Interviewer: The target is a response regulator from Pseudoxanthomonas, possibly a single domain of it.

Target sequence: MTRILLVEDEADLLAMVSEALDLHGMAVTEAQTGEKAIEILRREPPFDIVISDIAMPGSASGIDVAREVAERHPAVRVILTSGHPLSHFPPLPKRISFLPKPYRVKQLIDLLSSKG

Starting minibinder: MTESEKIRKEKLKELHKKIRKVPKEMFEDVADIFLELFGIGPDLSDEEFDRKVKELFEILDRLEAKAKQ

Predicted structure:
Amino acid sequence: MTRILLVEDEADLLAMVSEALDLHGMAVTEAQTGEKAIEILRREPPFDIVISDIAMPGSASGIDVAREVAERHPAVRVILTSGHPLSHFPPLPKRISFLPKPYRVKQLIDLLSSKG
Amino acid sequence: MTESEKIRKEKLKELHKKIRKVPKEMFEDVADIFLELFGIGPDLSDEEFDRKVKELFEILDRLEAKAKQ
């Protein structure tokens, strides 16, 4: 069973995407902040995939989450989501997948199923 | 947060509550509409946003009524 850490500050969106992933047979751990996501990453066994929004309130962005993953478990896939185009951000590590909003459930599932 | 943004958040919360009651086989299609609304909402006028929300409520009401038959 694929283990996913899903990081999204909007509670209703977080719950919606979690339920979609669960219906596709994935085990989802939720975090509403980058700080909480980093705490989970430090405490839990490695996830298969980390999905995080880039812009979140607080001191840790999705880029900070991705950095934590790269330092602790470089083989773990990271998908960053944003309502802004990729060109809006500083260069991202090449192994990170970018998924612009809005996206469809099928787009997300297809991305998760590909070898990235 | 503006008054418009507060109203939109409340409408999205109510939509989410109704979506959770949808039969599983319909969830993905309805979730895609919710995800689109969440993603493009900032670019919509209040009228466009309200129209999309109303459309989704109507879909959800039909699904709820059908489930009770």

Designer: Every structure and binding outcome here is computed rather than measured.

Interviewer: K13H changes a lysine in binder helix 1 that only grazes target D12. Would you keep this variant or drop it?

Designer: Keep it; predicted binding improves, and it becomes the working design. H13 both hydrogen-bonds to target D12 and rests against it. A compact ring probably fits this aspartate better than a long, flexible lysine.

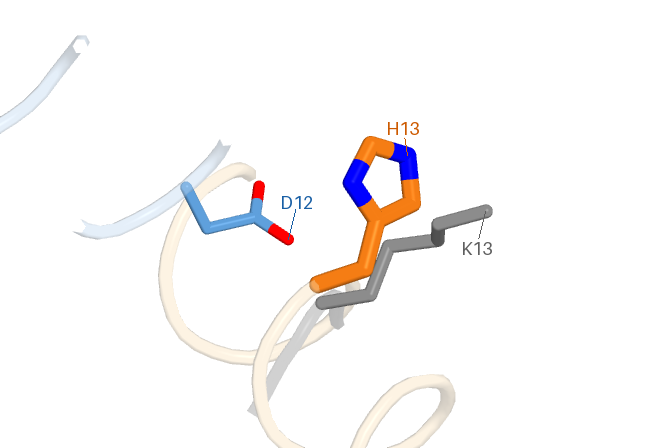
K13H beside target D12, with the old side chain in gray, the new one in orange and the target in blue. These views use one predicted model apiece and draw its polar contacts as dashes; the description keeps to bonds found in a majority of the models.

Interviewer: In binder helix 2, F38 lies against target E10 and L13. Is F38Y likely to strengthen binding?

Designer: No, it is predicted to be neutral, so F38 stays. Tyrosine touches the same residues, suggesting that its hydroxyl adds little here.

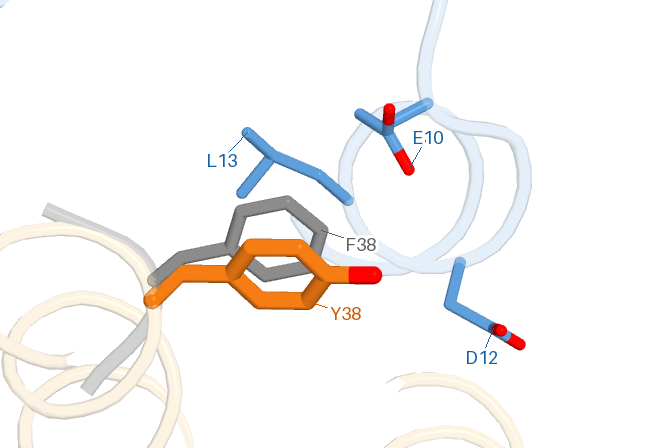
F38Y with target E10, D12 and L13.

Interviewer: Take F27M, F34W, E36L and F38E, all in helix 2. Binder F27 covers target M16, E19, A20 and L23; F34 meets target D12 and M16; E36 grazes target P102; and F38 meets target E10 and L13. Summarise the binding consequence.

Designer: Greatly reduced predicted binding, so the working design stands. The variant has no reliable placement, and no single mutation can be blamed. Altering several aromatic contacts may spoil the fit, and E38 could repel target E10.

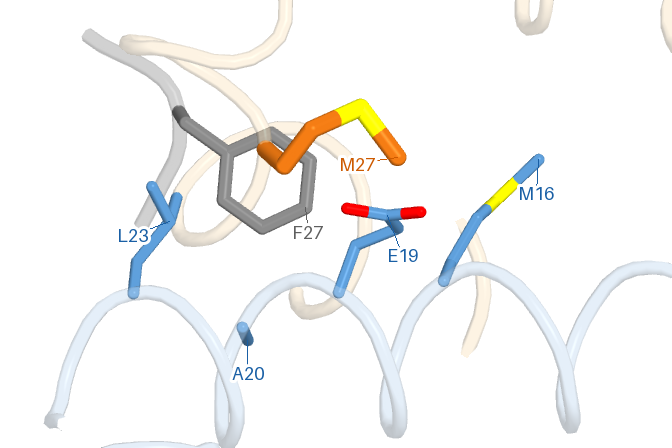
F27M with target M16, E19, A20 and L23.

Interviewer: Binder H13 and H16, in helix 1, both hydrogen-bond to target D12, and H16 also touches target M16. Would H13E with H16K make the binder better?

Designer: Probably not; it looks far worse in the prediction, and both histidines stay. Its bound position is uncertain. Glutamate may repel target D12, while lysine may be a poor substitute for a ring.

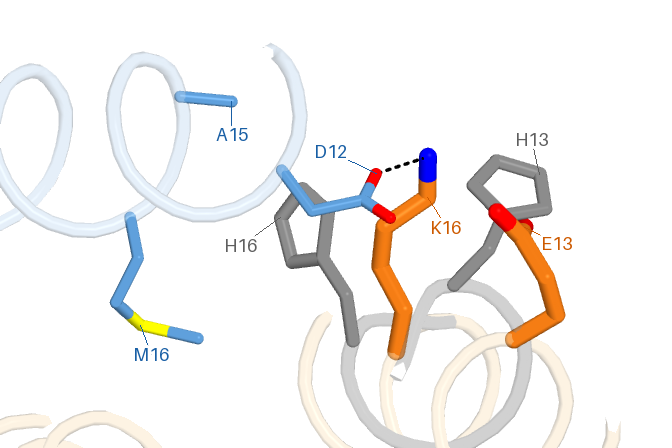
H16K and H13E with target D12, A15 and M16.

Interviewer: Binder K9, in helix 1, forms a salt bridge with target E10, H13 bonds to target D12, E36 skims target P102, and L56 in helix 3 has no lasting contact. Would you keep or drop a variant with K9E, H13K, E36A and L56M?

Designer: Drop it; modelled binding suffers badly. The salt bridge disappears, and E9 and K13 only brush target D12, while A36 and M56 add nothing. Binder H16 also loses its hydrogen bond and F38 its packing, although F34 gains target L13 and I40 gains target P102. The lost polar contacts are a plausible cause.

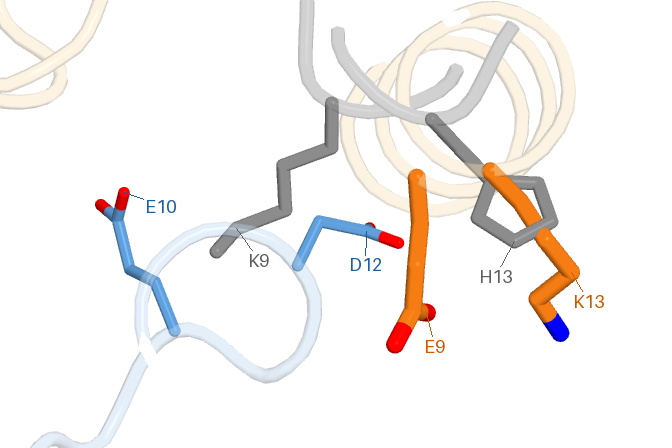
K9E and H13K with target E10 and D12.

Interviewer: Is H16W alone likely to strengthen binding? It replaces the histidine that bonds to target D12 and leans on target M16.

Designer: No, it is predicted to weaken it, so H16 remains. Tryptophan lies against target D12, A15 and M16 without the hydrogen bond. Target M16 trades contact with binder I19 for L35, and binder I40 reaches target P102. The added bulk apparently cannot make up for the lost bond.

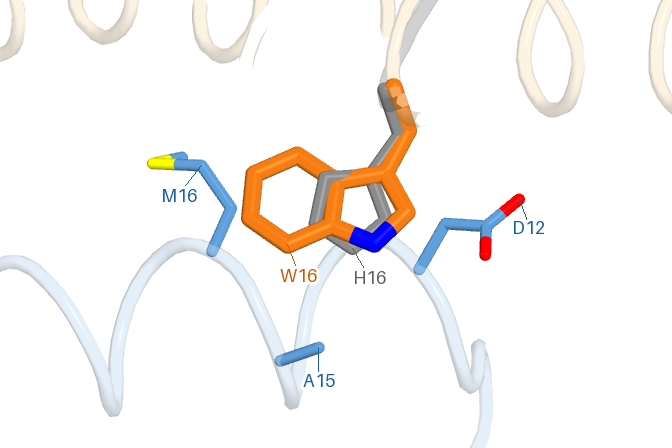
H16W with target D12, A15 and M16.

Interviewer: Now H13K, F27V, F38Y and G39P. H13 bonds to target D12, F27 spans target M16, E19, A20 and L23, F38 meets target E10 and L13, and G39 in helix 2 grazes target P102. What is the binding consequence?

Designer: Sharply reduced predicted binding, so none is kept. K13 loses the bond, V27 and binder H16 both lose target M16, and P39 has no stable contact. Y38 retains its partners, and binder F34 gains target L13. Undoing K13H probably hurts, as may the smaller valine and a proline in a helix.

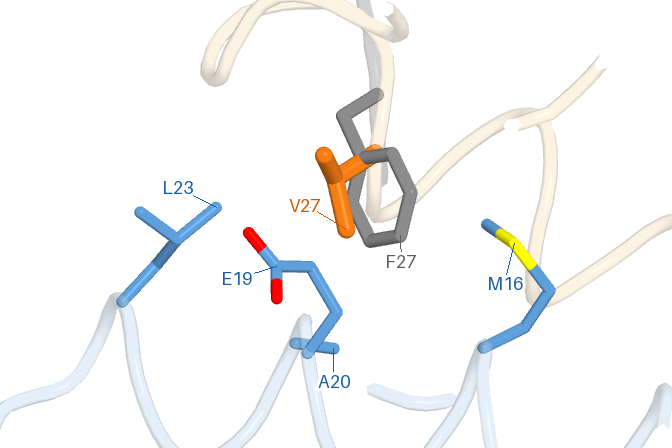
F27V with target M16, E19, A20 and L23.

Interviewer: Would H13F with A31E make the binder better? H13 bonds to target D12, and A31 in helix 2 sits against target M16.

Designer: Probably not; the prediction looks far worse, and the working design is unchanged. No trustworthy pose emerges. Phenylalanine cannot supply the hydrogen bond, and glutamate may force bulk and charge against a greasy methionine.

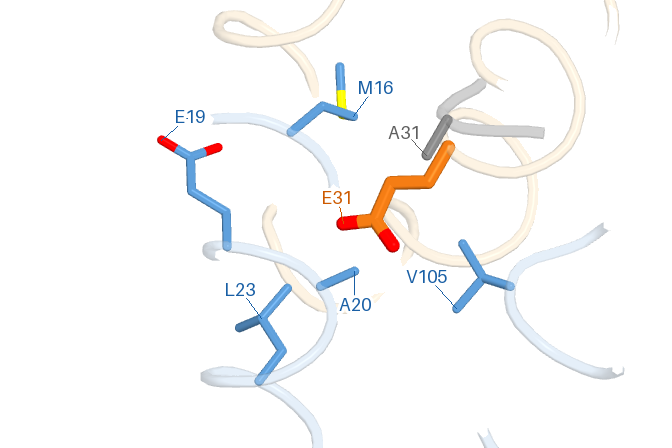
A31E with target M16, A20, L23 and V105.

Interviewer: H13N alone swaps the ring that bonds to and rests on target D12 for an amide. Keep it or drop it?

Designer: Drop it; computed binding suffers greatly. N13 still hydrogen-bonds to target D12 but no longer packs against it. Together with the lysine result, that suggests this position needs both the bond and the close fit of the ring.

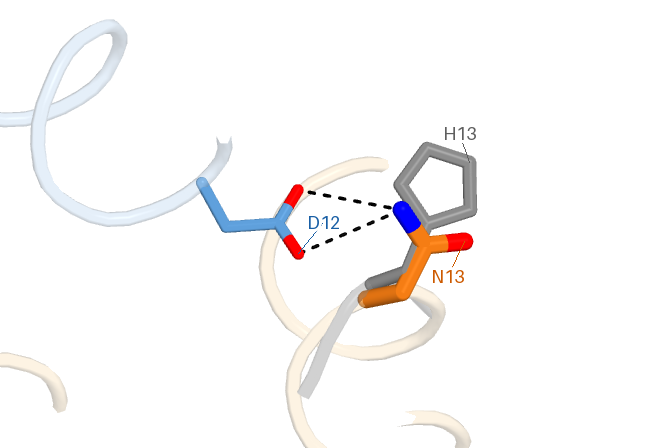
H13N with target D12.

Interviewer: Consider K17M, D32N, L35F and F38Y. K17 in helix 1 has no persistent contact. In helix 2, D32 touches target R104 and bonds to the backbone of target V105, L35 currently touches target Y103, and F38 meets target E10 and L13. Is this likely to strengthen binding?

Designer: Yes, the prediction favors it, and this becomes the working design. F35 nestles among target L13, M16, V17 and V105. N32 and Y38 preserve the earlier contacts, M17 brushes target D12, and binder A31 loosens from target M16. A larger ring filling that hydrophobic patch is an attractive explanation, but no variant isolates L35F.

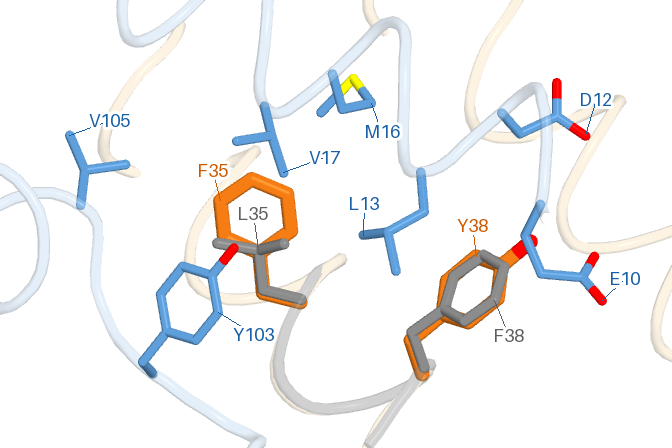
L35F and F38Y with target E10, L13, M16, V17, Y103 and V105.

Interviewer: Next come F27Y, N32S, E36D and Y38A. F27 covers target M16, E19, A20 and L23, N32 holds target R104 and V105, E36 skims target P102, and Y38 meets target E10 and L13. Summarise the effect on binding.

Designer: Reduced predicted binding, so the variant is set aside. Y27 keeps its packing and bonds to the backbone of target M16, but S32, D36 and A38 make only glancing contacts. Binder K9 loses its salt bridge and E28 loses target V105. Binder I40 gains target L13 and Y103, with a backbone hydrogen bond to the latter. The shortened side chains probably give up more than these gains return.

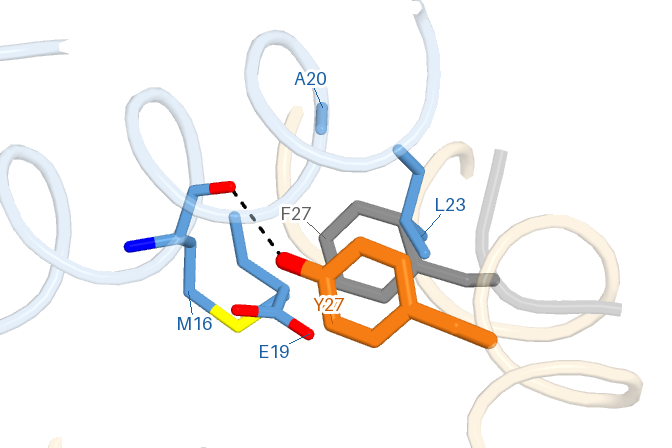
F27Y with target M16, E19, A20 and L23.

Interviewer: Binder A31 now just brushes target M16 and V105, as E36 does target P102. Would A31S with E36L make the binder better?

Designer: Probably not; modelled binding looks worse, and neither is kept. S31 grazes target M16, L36 settles on target P102, and binder F34 gains target L13. These contacts don't explain the decline, though serine may be too polar for its surroundings.

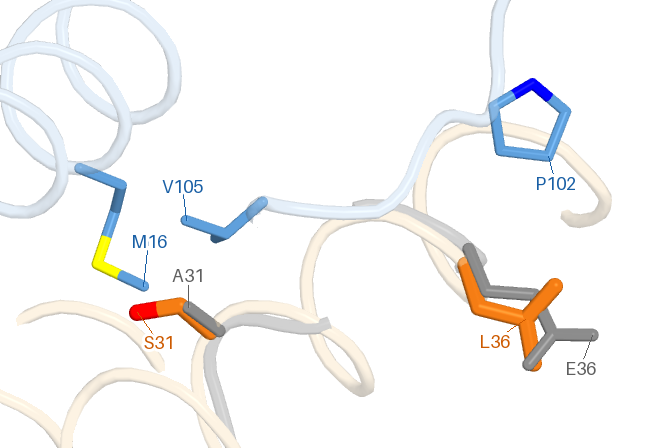
A31S and E36L with target M16, P102 and V105.

Interviewer: Would you keep or drop H16I with F27Y? H16 bonds to target D12 and touches target M16, while F27 lies across target M16, E19, A20 and L23.

Designer: Drop it; expected binding suffers severely, and the binder cannot be placed with confidence. Isoleucine cannot make the histidine's hydrogen bond, which echoes H16W, but F27Y may contribute too.

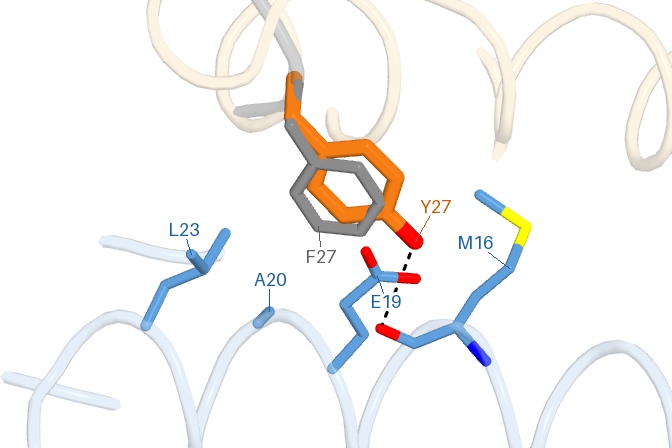
F27Y beside target M16, E19, A20 and L23.

Interviewer: Binder H16 holds target D12 and M16, K24 in helix 2 touches target L23, A31 grazes target M16 and V105, and F35 contacts target L13, M16, V17 and V105. Is combining H16K, K24Y, A31W and F35L likely to strengthen binding?

Designer: No, it is predicted to weaken it greatly, so the working design stands. Without a dependable pose, the reasons are guesses: tryptophan may crowd the interface, leucine may underfill it, and lysine may miss target D12.

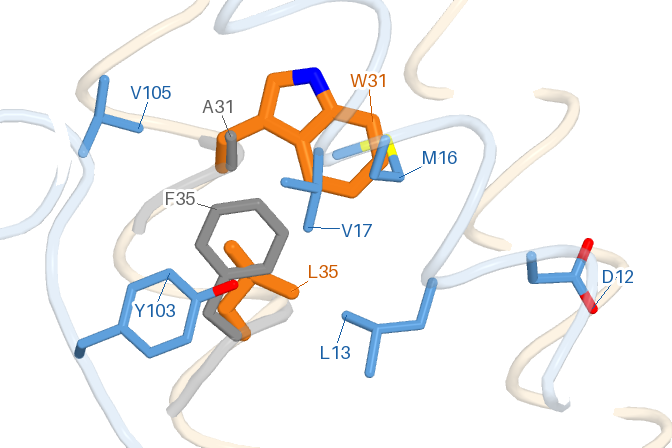
F35L and A31W, laid onto the earlier design's pose, with target L13, M16, V17 and V105.

Interviewer: Neither R8 in binder helix 1 nor I59 in helix 3 has a steady hold on the target. Would R8K with I59L make the binder better?

Designer: Probably, yes. Predicted binding improves, and both join the working design. Neither new residue makes a lasting target contact, so the contacts offer no explanation. An effect on the binder's own fold is possible.

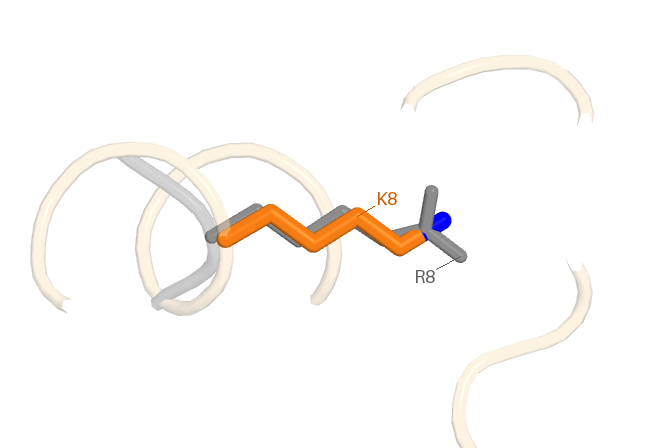
R8K, with no target residue close enough to be drawn.

Interviewer: Binder G39 has no consistent target contact in this design. What is the binding consequence of G39A?

Designer: Essentially unaltered predicted binding, so G39 stays. The added methyl group rests on target P102, apparently too small a gain to matter.

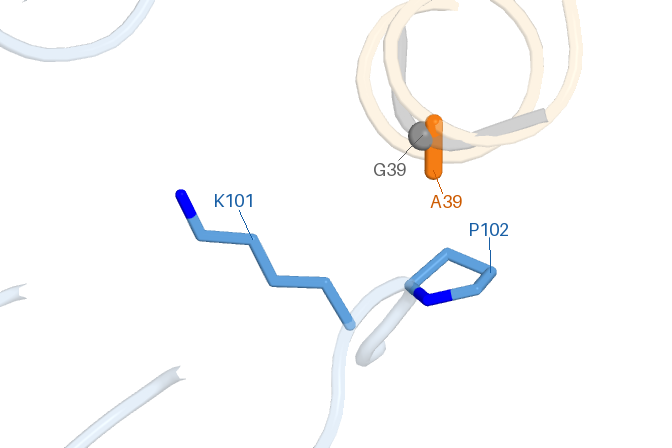
G39A with target K101 and P102.

Interviewer: E36K reverses the charge of a helix 2 residue that skims target P102. Keep it or drop it?

Designer: Either way; computed binding hardly shifts, and E36 is retained. Lysine also just grazes target P102, so the sign of the charge seems unimportant at this edge.

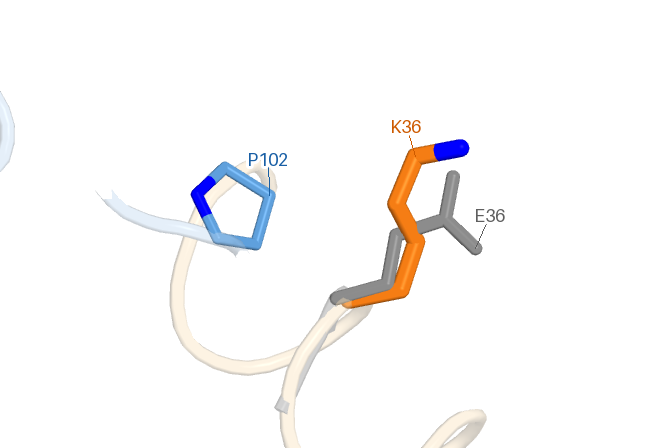
E36K with target P102.

Interviewer: I40 in binder helix 2 currently has no stable target partner. Is I40E likely to strengthen binding?

Designer: No, the prediction is about neutral, and I40 remains. Glutamate finds no partner either, which may be why the charge is tolerated.

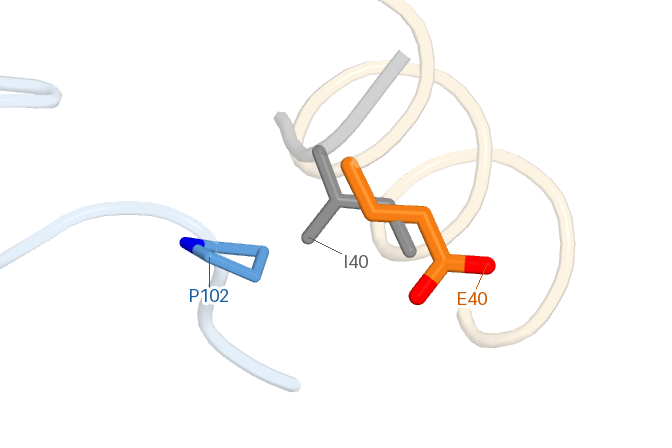
I40E with target P102.

Interviewer: Take E28H, F34H, F35Y and Y38W in helix 2. E28 touches target V105, F34 touches target M16, F35 sits among target L13, M16, V17 and V105, and Y38 meets target E10 and L13, now with a hydrogen bond to E10. Summarise the binding consequence.

Designer: Greatly reduced predicted binding, so none is adopted. The bound arrangement is unresolved. More polar rings at binder 34 and 35 may suit the hydrophobic patch poorly, and W38 may be too large, but their effects cannot be separated.

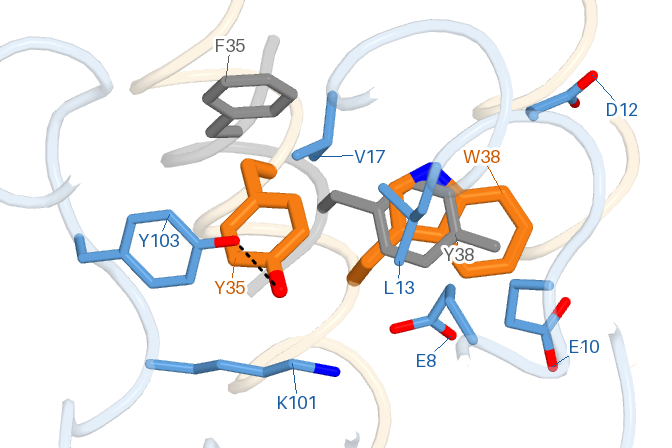
F35Y and Y38W with target E10, D12, L13, V17 and Y103.

Interviewer: Which design is best overall?

Designer: The one carrying R8K, K13H, K17M, D32N, L35F, F38Y and I59L. Its predicted binding is far better than the starting design's, and its interface is modelled with confidence.

Final sequence: MTESEKIKKEKLHELHMKIRKVPKEMFEDVANIFFELYGIGPDLSDEEFDRKVKELFELLDRLEAKAKQ

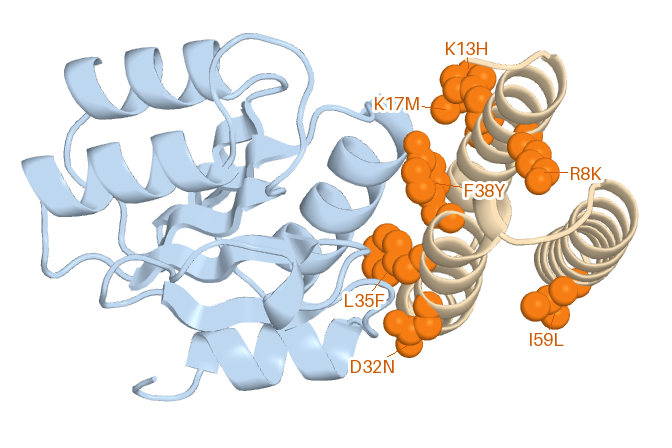
The whole final complex, with the target in pale blue, the binder in pale orange and the side chains that differ from the start as orange spheres.

Interviewer: What does this target want from a binder?

Designer: The predictions favor polar partners for its acidic residues and close packing on the hydrophobic surface beside them. Target D12 is best served by histidines at binder 13 and 16, each combining a hydrogen bond with ring contact. Target E10 pairs with binder K9 and Y38, although phenylalanine at 38 does about as well when compared directly.

Binder I19, F27, F34 and F35 surround target M16 with nonpolar side chains. F27 extends to target L23, alongside binder K24, and F35 reaches target L13, V17 and V105. Binder E28 also rests on target V105, whose backbone bonds to asparagine or aspartate at binder 32. Support for the phenylalanines and position 32 comes from contacts and combined mutations, so it is less direct.

The predictions argue against replacing either histidine and, more tentatively, against reversing the charge at binder 9, putting bulk or polarity at 31, or shrinking the aromatic residues. Binder 36, 39 and 40 tolerate the single mutations tried, with no predicted gain.